# Mutations in a nanobody directed at ribosomal protein bS20

The target is the bacterial small ribosomal subunit protein bS20.

Target sequence: MPNIKSAIKRVQITRKRTLRNASLKSMLRTSIKKFHVTLQSGNLEAAERQLREAIRRIDKSVTKGILHRNAAARKKSRLTRKFQAAVKEQQTQQTA

Starting nanobody, numbered sequentially along the chain: EVQLVESGGGLVQAGGSLRLSCVASGITLNSSFTAWYRQPPGNERDWVATIMGSDSFEADSVKGRFTVSRDNAKNTLYLQMNSLEPEDTATYYCWDFKSRIWGQGTLVTVSS

Predicted starting complex, target first:
Amino acid sequence: MPNIKSAIKRVQITRKRTLRNASLKSMLRTSIKKFHVTLQSGNLEAAERQLREAIRRIDKSVTKGILHRNAAARKKSRLTRKFQAAVKEQQTQQTA
Amino acid sequence: EVQLVESGGGLVQAGGSLRLSCVASGITLNSSFTAWYRQPPGNERDWVATIMGSDSFEADSVKGRFTVSRDNAKNTLYLQMNSLEPEDTATYYCWDFKSRIWGQGTLVTVSS
């Protein structure tokens, strides 16, 4: 059975992990919001960079056990398809 | 100078497979939104598939049959096309967002 010092150490490790995961979730939400806002503004160059950053953070969330692979794949697909749609709209405008 | 060169097109029977290549110079494909498009005869150019990081994203019409991959050492984008159908007949183009450059295209003809 664990002693009192061992139990205290496990509580502190769990607390640090909870705070780290909350921080990572917050940064992910922020990066996704930045992407959507920038895309809405029409700045596709900045939106493309922010898409890459959001993808990176989604992948990190899988590695850290915050997201399941299937949920991460859905998030990446939705973001990438939204960017592709904006690019297609610009391409149609340029070639029409 | 940015240059994209597609190859690997040709005539193939329905149910067959082809792999297209897009060799890039002047850009690094690993750091850019790069995609495959196709233009069927008499129709508009339309999106086929995109790679982001190591993940492939495909239009619904080709999902499960086409896969995008990249060889960073060769700076080459690939489109693996399986279970080809006559409606896949088109000129296939590689496109890079950062440079806004299209390749010249490679013709794929799928016979029934």
């Amino acid at each position: 059975m664990p002693n009192i010092k061992s139990a205290i150490k496990r509580v502190q490790i769990t607390r640090k992990r909870t705070l780290r995961n909350a921080s990572l979730k917050s940064m992910l939400r922020t990066s996704i919001k930045k992407f959507h806002v920038t895309l809405q503004s029409g700045n596709l160059e900045a939106a493309e960079r922010q898409l890459r950053e959001a993808i990176r953070r989604i992948d990190k969330s899988v590695t850290k056990g915050i997201l399941h692979r299937n949920a991460a794949a859905r998030k990446k697909s939705r973001l990438t398809r939204k960017f592709q749609a904006a690019v297609k709209e610009q391409q149609t405008q340029q070639t029409a | 100078e940015v240059q994209l060169v597609e190859s690997g097109g040709g005539l193939v029977q329905a149910g067959g497979s082809l792999r297209l290549s897009c060799v890039a110079s002047g850009i690094t494909l690993n750091s850019s939104f790069t995609a495959w498009y196709r233009q069927p005869p008499g129709n508009e150019r339309d999106w086929v598939a995109t790679i982001m990081g190591s993940d492939s994203f495909e239009a619904d019409s080709v999902k499960g049959r086409f896969t995008v991959s990249r060889d960073n050492a060769k700076n080459t984008l690939y489109l693996q096309m399986n279970s080809l159908e006559p409606e896949d007949t088109a000129t296939y183009y590689c496109w890079d967002f950062k440079s806004r450059i299209w390749g010249q295209g490679t013709l794929v003809t799928v016979s029934s």

All structures and changes in binding described here are computed predictions, not measurements.

## G53S

When G53S is put into the binder, predicted affinity for the target rises. The glycine, in CDR2, has no persistent contact with the target, whereas serine just grazes target I55. Elsewhere, binder D60 loses its salt bridge to target R81. These contacts hardly explain the gain, but the variant becomes the parent, the design on which further mutations are made.

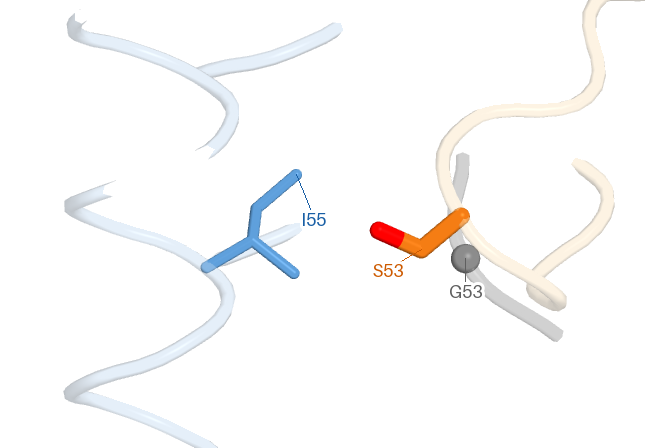
G53S beside target I55, with the old residue in gray, the new one in orange and target residues in blue. Throughout, dashed lines are the polar contacts of just the one model drawn; the text counts only contacts that most of the models share.

## D55F

The predicted outcome of D55F is a large loss of binding. In the parent, this CDR2 aspartate forms a salt bridge with target K76, although it lies near the like charge of target D59. The phenylalanine variant cannot be placed reliably on the target, so the cause is uncertain; the ring may be hard to accommodate in the loop as it stands. The parent is retained.

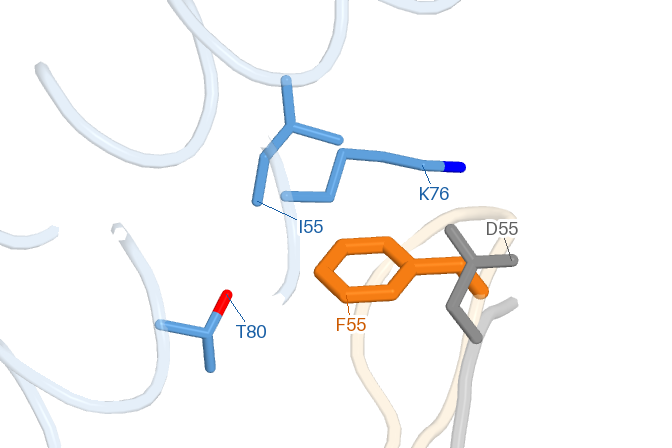
D55F with target I55, K76 and T80.

## M52V

If the binder undergoes M52V, its complex with the target is expected to form more readily. The CDR2 methionine lies against target L51, R52 and I55. Valine keeps the contacts with R52 and I55, while binder F33 takes up L51 and binder S31 loses a backbone hydrogen bond to target R52. A compact, branched side chain may fit this helical surface better than a long, flexible one. The parent now carries M52V+G53S.

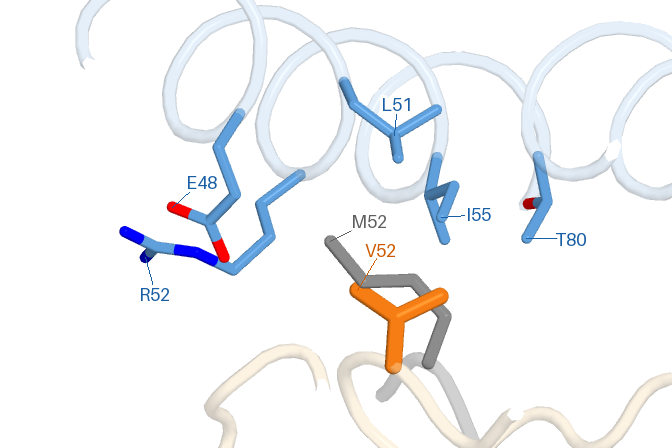
M52V with target E48, L51, R52, I55 and T80.

## F97T

With F97T, the binder is predicted to rank far below the parent. This CDR3 phenylalanine spans two helical stretches of the target, touching L44, E45 and E48 on one and F83 and V87 on the other. No dependable model of the complex emerges with threonine, which is probably too small and polar to replace the ring. F97 stays.

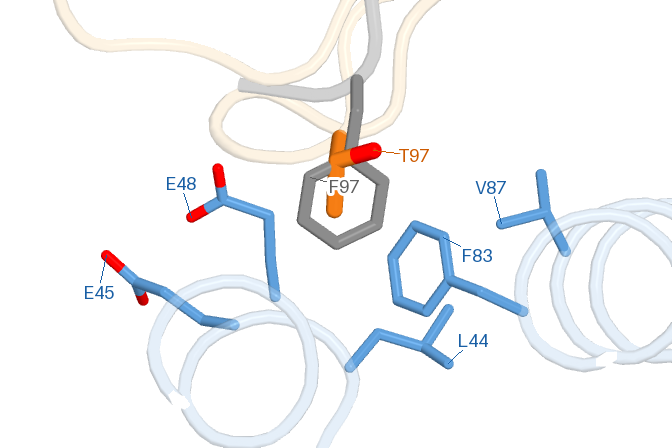
F97T with target L44, E45, E48, F83 and V87.

## W95L

Putting W95L into the binder sharply lowers its predicted affinity. The tryptophan, also in CDR3, rests against target V87 and Q91. How the leucine variant would sit is unresolved, but a smaller aliphatic group plausibly cannot cover the surface that the indole does. The mutation is dropped.

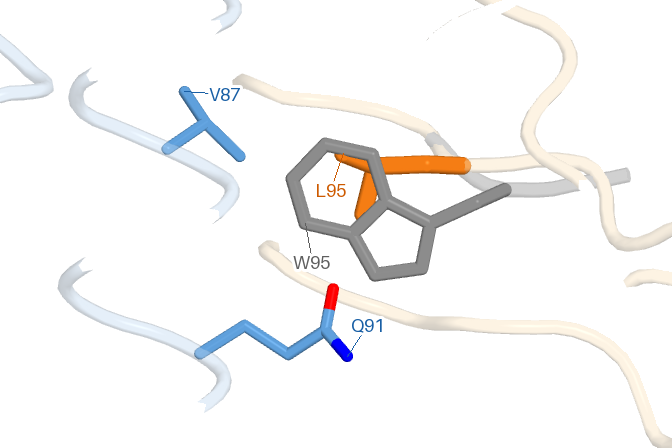
W95L with target V87 and Q91.

## S53Y

S53Y results in a computed loss of binding. In the current parent the serine only brushes target R52. Tyrosine lies against target R52 and I55 and hydrogen-bonds to the R52 backbone, and binder D60 regains its salt bridge to target R81. The added contacts do not account for the decline, and serine is kept.

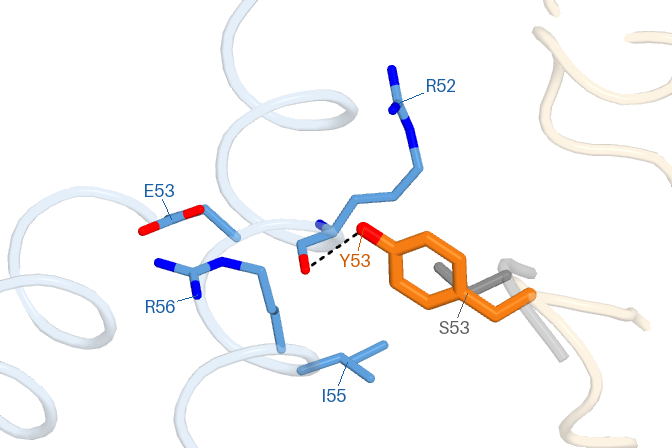
S53Y with target R52, E53, I55 and R56.

## D55E

After D55E, the complex is predicted to form less readily. Like aspartate, glutamate rests against target K76, forms a salt bridge with it and remains close to target D59. The salt bridge from binder D60 to target R81 also returns. The contacts show no clear cause, though a longer acid may cost more to hold in place without escaping the repulsion. The parent is unchanged.

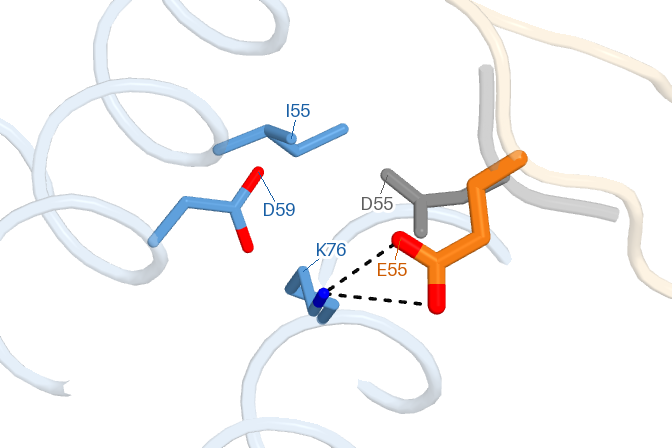
D55E with target I55, D59 and K76.

## F57V

With F57V, the binder is expected to rank alongside the parent. The CDR2 phenylalanine covers target K76, S77 and T80, while valine touches S77, T80 and R81, and binder V52 now reaches T80 too. A smaller hydrophobic group seems sufficient here, but it offers no advantage and is not adopted.

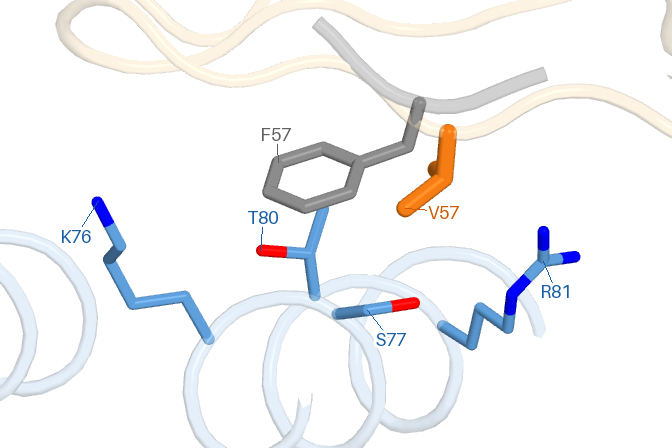
F57V with target K76, S77, T80 and R81.

## D55N

When D55N is introduced, predicted affinity holds. Asparagine gives up the salt bridge with target K76 and removes the repulsion from target D59. It still lies against K76, and it hydrogen-bonds to that residue's backbone and to target T80.

Elsewhere, binder F33 exchanges its contact with target L51 for a backbone hydrogen bond to target E48, and binder Y37 and D46 lose their polar links to target Q84 and K88, respectively. Gains and losses appear to cancel, suggesting that the charge at binder position 55 is dispensable. The parent stands.

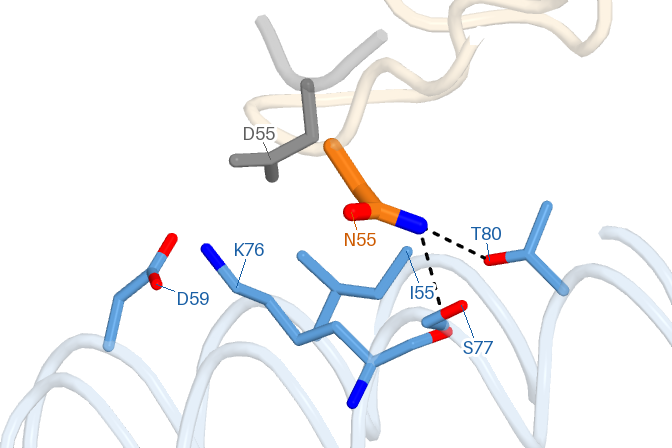
D55N with target I55, D59, K76, S77 and T80.

## D55F in the M52V+G53S parent

The outcome of D55F in this parent is a predicted gain in binding. The salt bridge to target K76 and the repulsion from target D59 both disappear, and the ring lies across target K76, S77 and T80. Binder V52 gains contact with target T80, and binder S53 settles against target I55. Binder F33 again trades target L51 for a backbone hydrogen bond to E48, while binder Y37 loses its hydrogen bond to target Q84 and its packing against Q91.

The ring probably benefits from covering the nonpolar portions of the lysine and threonine. This same mutation is strongly unfavorable in the earlier parent, which differs only in having methionine at position 52, so valine may leave the room that the ring needs. The parent becomes M52V+G53S+D55F.

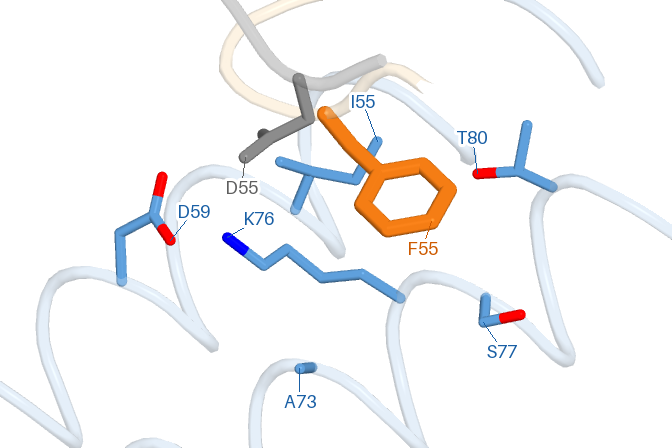
D55F with target I55, D59, A73, K76, S77 and T80.

## S53R

If the binder undergoes S53R, the modelled complex forms about as readily as before. Arginine preserves the serine's contact with target I55, reaches target R56 and hydrogen-bonds to the backbone of target R52. It also brings a positive charge close to R52, which may offset these additions. Serine remains.

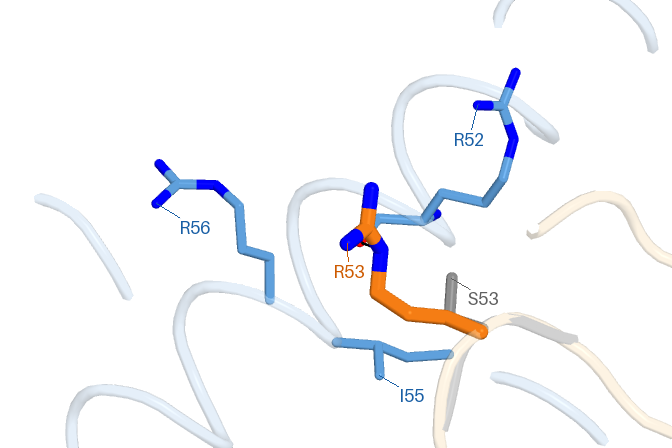
S53R with target R52, I55 and R56.

## W95V

W95V places the binder far below the parent in predicted binding. The tryptophan that lies on target V87 and Q91 is removed, and no trustworthy arrangement of the complex is found. Together with W95L, this suggests that hydrophobicity alone is insufficient and that the broad ring matters. W95 is retained.

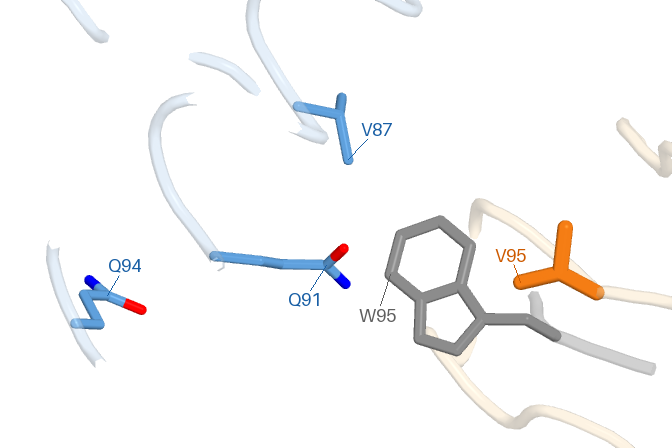
W95V with target V87, Q91 and Q94.

## R100M

When R100M is put into the binder, computed affinity is essentially unchanged. The CDR3 arginine forms a salt bridge with target E45 and a hydrogen bond with target Q90. Methionine simply leans on Q90, while binder F33 gains contact with target V87. The polar interactions may be worth little once competition from water is considered. The mutation is not carried forward.

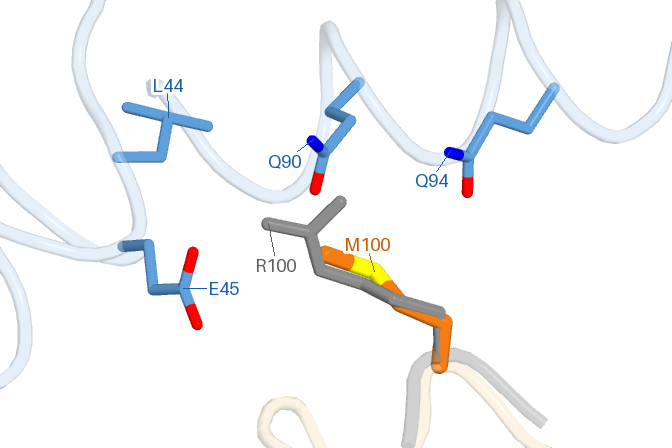
R100M with target L44, E45, Q90 and Q94.

## R100G

The outcome of R100G is no real change in predicted binding. Glycine loses the links to target E45 and Q90 and makes no lasting contact in their place. This strengthens the inference that the arginine contributes little overall. The parent stays as it is.

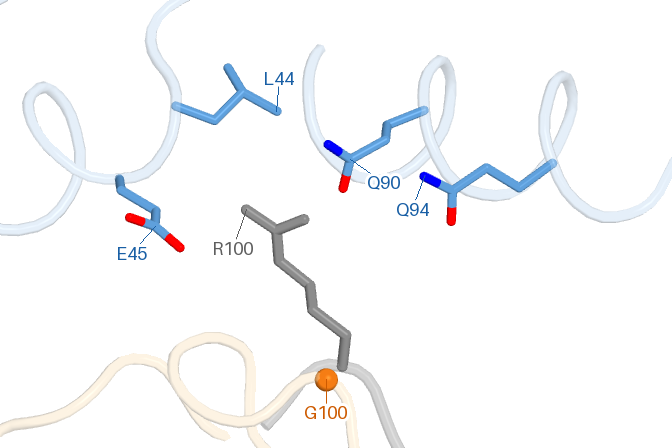
R100G with target L44, E45, Q90 and Q94.

## F97L

After F97L, the complex is expected to form much less readily. Leucine still touches target L44, E48 and F83 but no longer reaches E45 or V87. In CDR2, binder V52 loses target T80 and binder S54 loses its hydrogen bond to target K76. Restored links from binder Y37 and D46 to target Q84 and K88 do not compensate. Leucine apparently fills the space between the helices less completely than the ring, and it is not adopted.

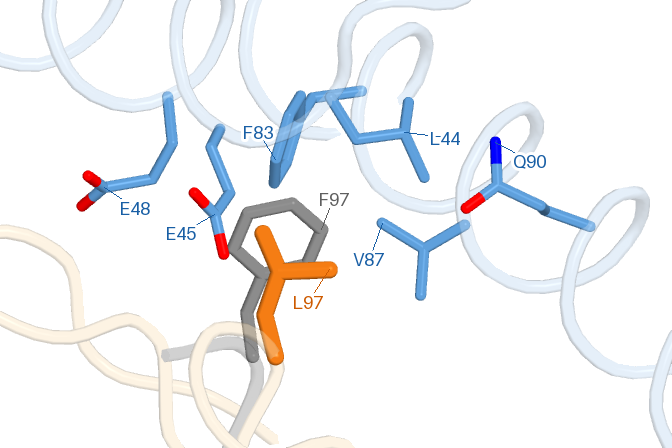
F97L with target L44, E45, E48, F83, V87 and Q90.

## S54A

With S54A, the binder is predicted to rank level with the parent. This CDR2 serine hydrogen-bonds to target D59 and K76, whereas alanine has no stable partner, and binder S53 also loses target I55. In exchange, binder S31 hydrogen-bonds to target R52, and binder F33 and Y37 pack against target T80 and Q91, respectively. The hydroxyl's bonds seem either modest or replaceable. The parent keeps S54.

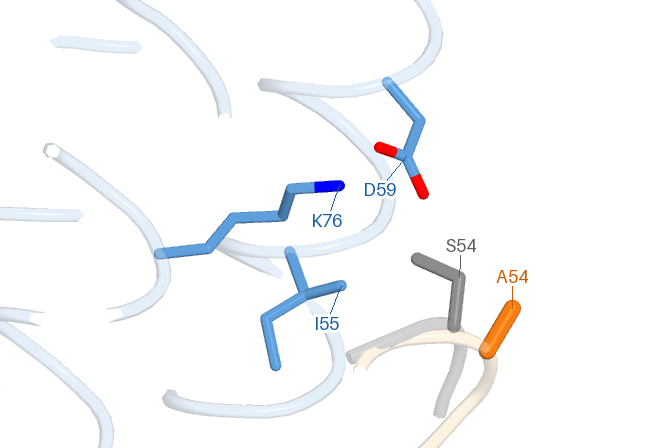
S54A with target I55, D59 and K76.

## S53K

Introducing S53K lowers predicted affinity. Serine touches only target I55, while lysine extends along target R52 and R56 as well. A positive charge between these arginines may be unfavorable, and lysine lacks the backbone hydrogen bond that could compensate in S53R. The variant is set aside.

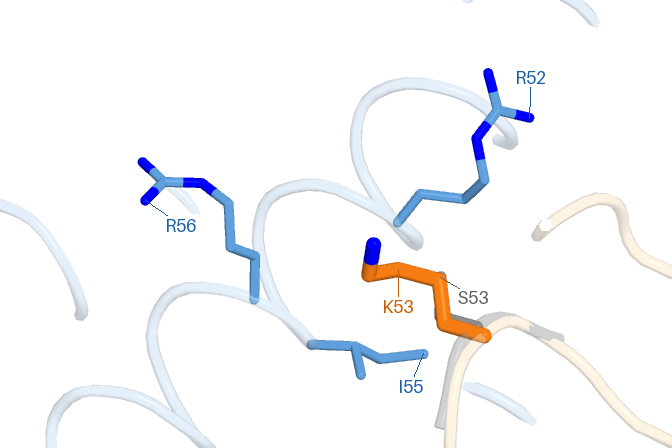
S53K with target R52, I55 and R56.

## F97M

F97M leads to a loss of modelled binding. Like leucine, methionine retains target L44, E48 and F83 and gives up E45 and V87. The penalty is milder, perhaps because a flexible chain adapts better, although these contacts do not distinguish the two. Phenylalanine is kept.

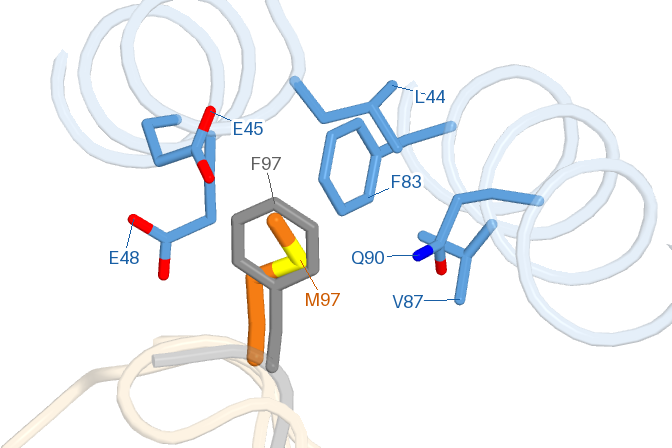
F97M with target L44, E45, E48, F83, V87 and Q90.

## F97A

If the binder undergoes F97A, its complex is predicted to form far less readily. Of the ring's partners, alanine reaches only target F83. Binder R100 loses its salt bridge to target E45 and binder S54 its hydrogen bond to target K76, although binder F33 gains target T80. Removing the ring probably leaves a gap between the helices, and the parent is retained.

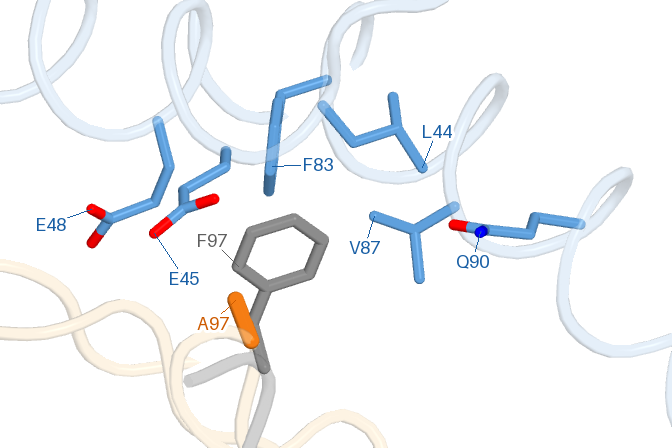
F97A with target L44, E45, E48, F83, V87 and Q90.

## M52V+G53S+D55F and the preferences of bS20

The best design overall carries M52V+G53S+D55F, all in CDR2. It is predicted to bind far better than the starting nanobody, and its interface is modelled with confidence.

Final sequence: EVQLVESGGGLVQAGGSLRLSCVASGITLNSSFTAWYRQPPGNERDWVATIVSSFSFEADSVKGRFTVSRDNAKNTLYLQMNSLEPEDTATYYCWDFKSRIWGQGTLVTVSS

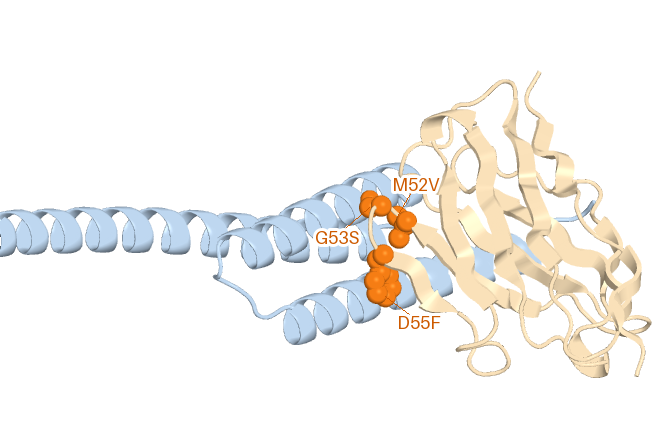
The whole final complex, with the target in pale blue, the binder in pale orange and the side chains changed by M52V+G53S+D55F as orange spheres.

The predictions favor a binder that lays well-fitted nonpolar side chains against the target's helices. In CDR3, the interface depends on large aromatic residues: F97 between target L44, E45 and E48 and target F83 and V87, and W95 against target V87 and Q91. Every smaller replacement tried at either position weakens predicted binding, usually severely.

In CDR2, the favored combination is a compact valine at 52 against target L51, R52, I55 and T80, a small serine at 53 beside target I55, and phenylalanine at 55 over target K76, S77 and T80. Binder positions 54, 57 and 100 are more permissive, tolerating alanine, valine, and methionine or glycine, respectively.

The predictions argue against tyrosine or lysine at binder position 53, glutamate at 55, and phenylalanine at 55 while methionine occupies 52. They give little reason to preserve the salt bridges to target E45 and K76 for their own sake, and favor keeping the CDR3 rings intact while fitting the CDR2 side chains to the target as a group.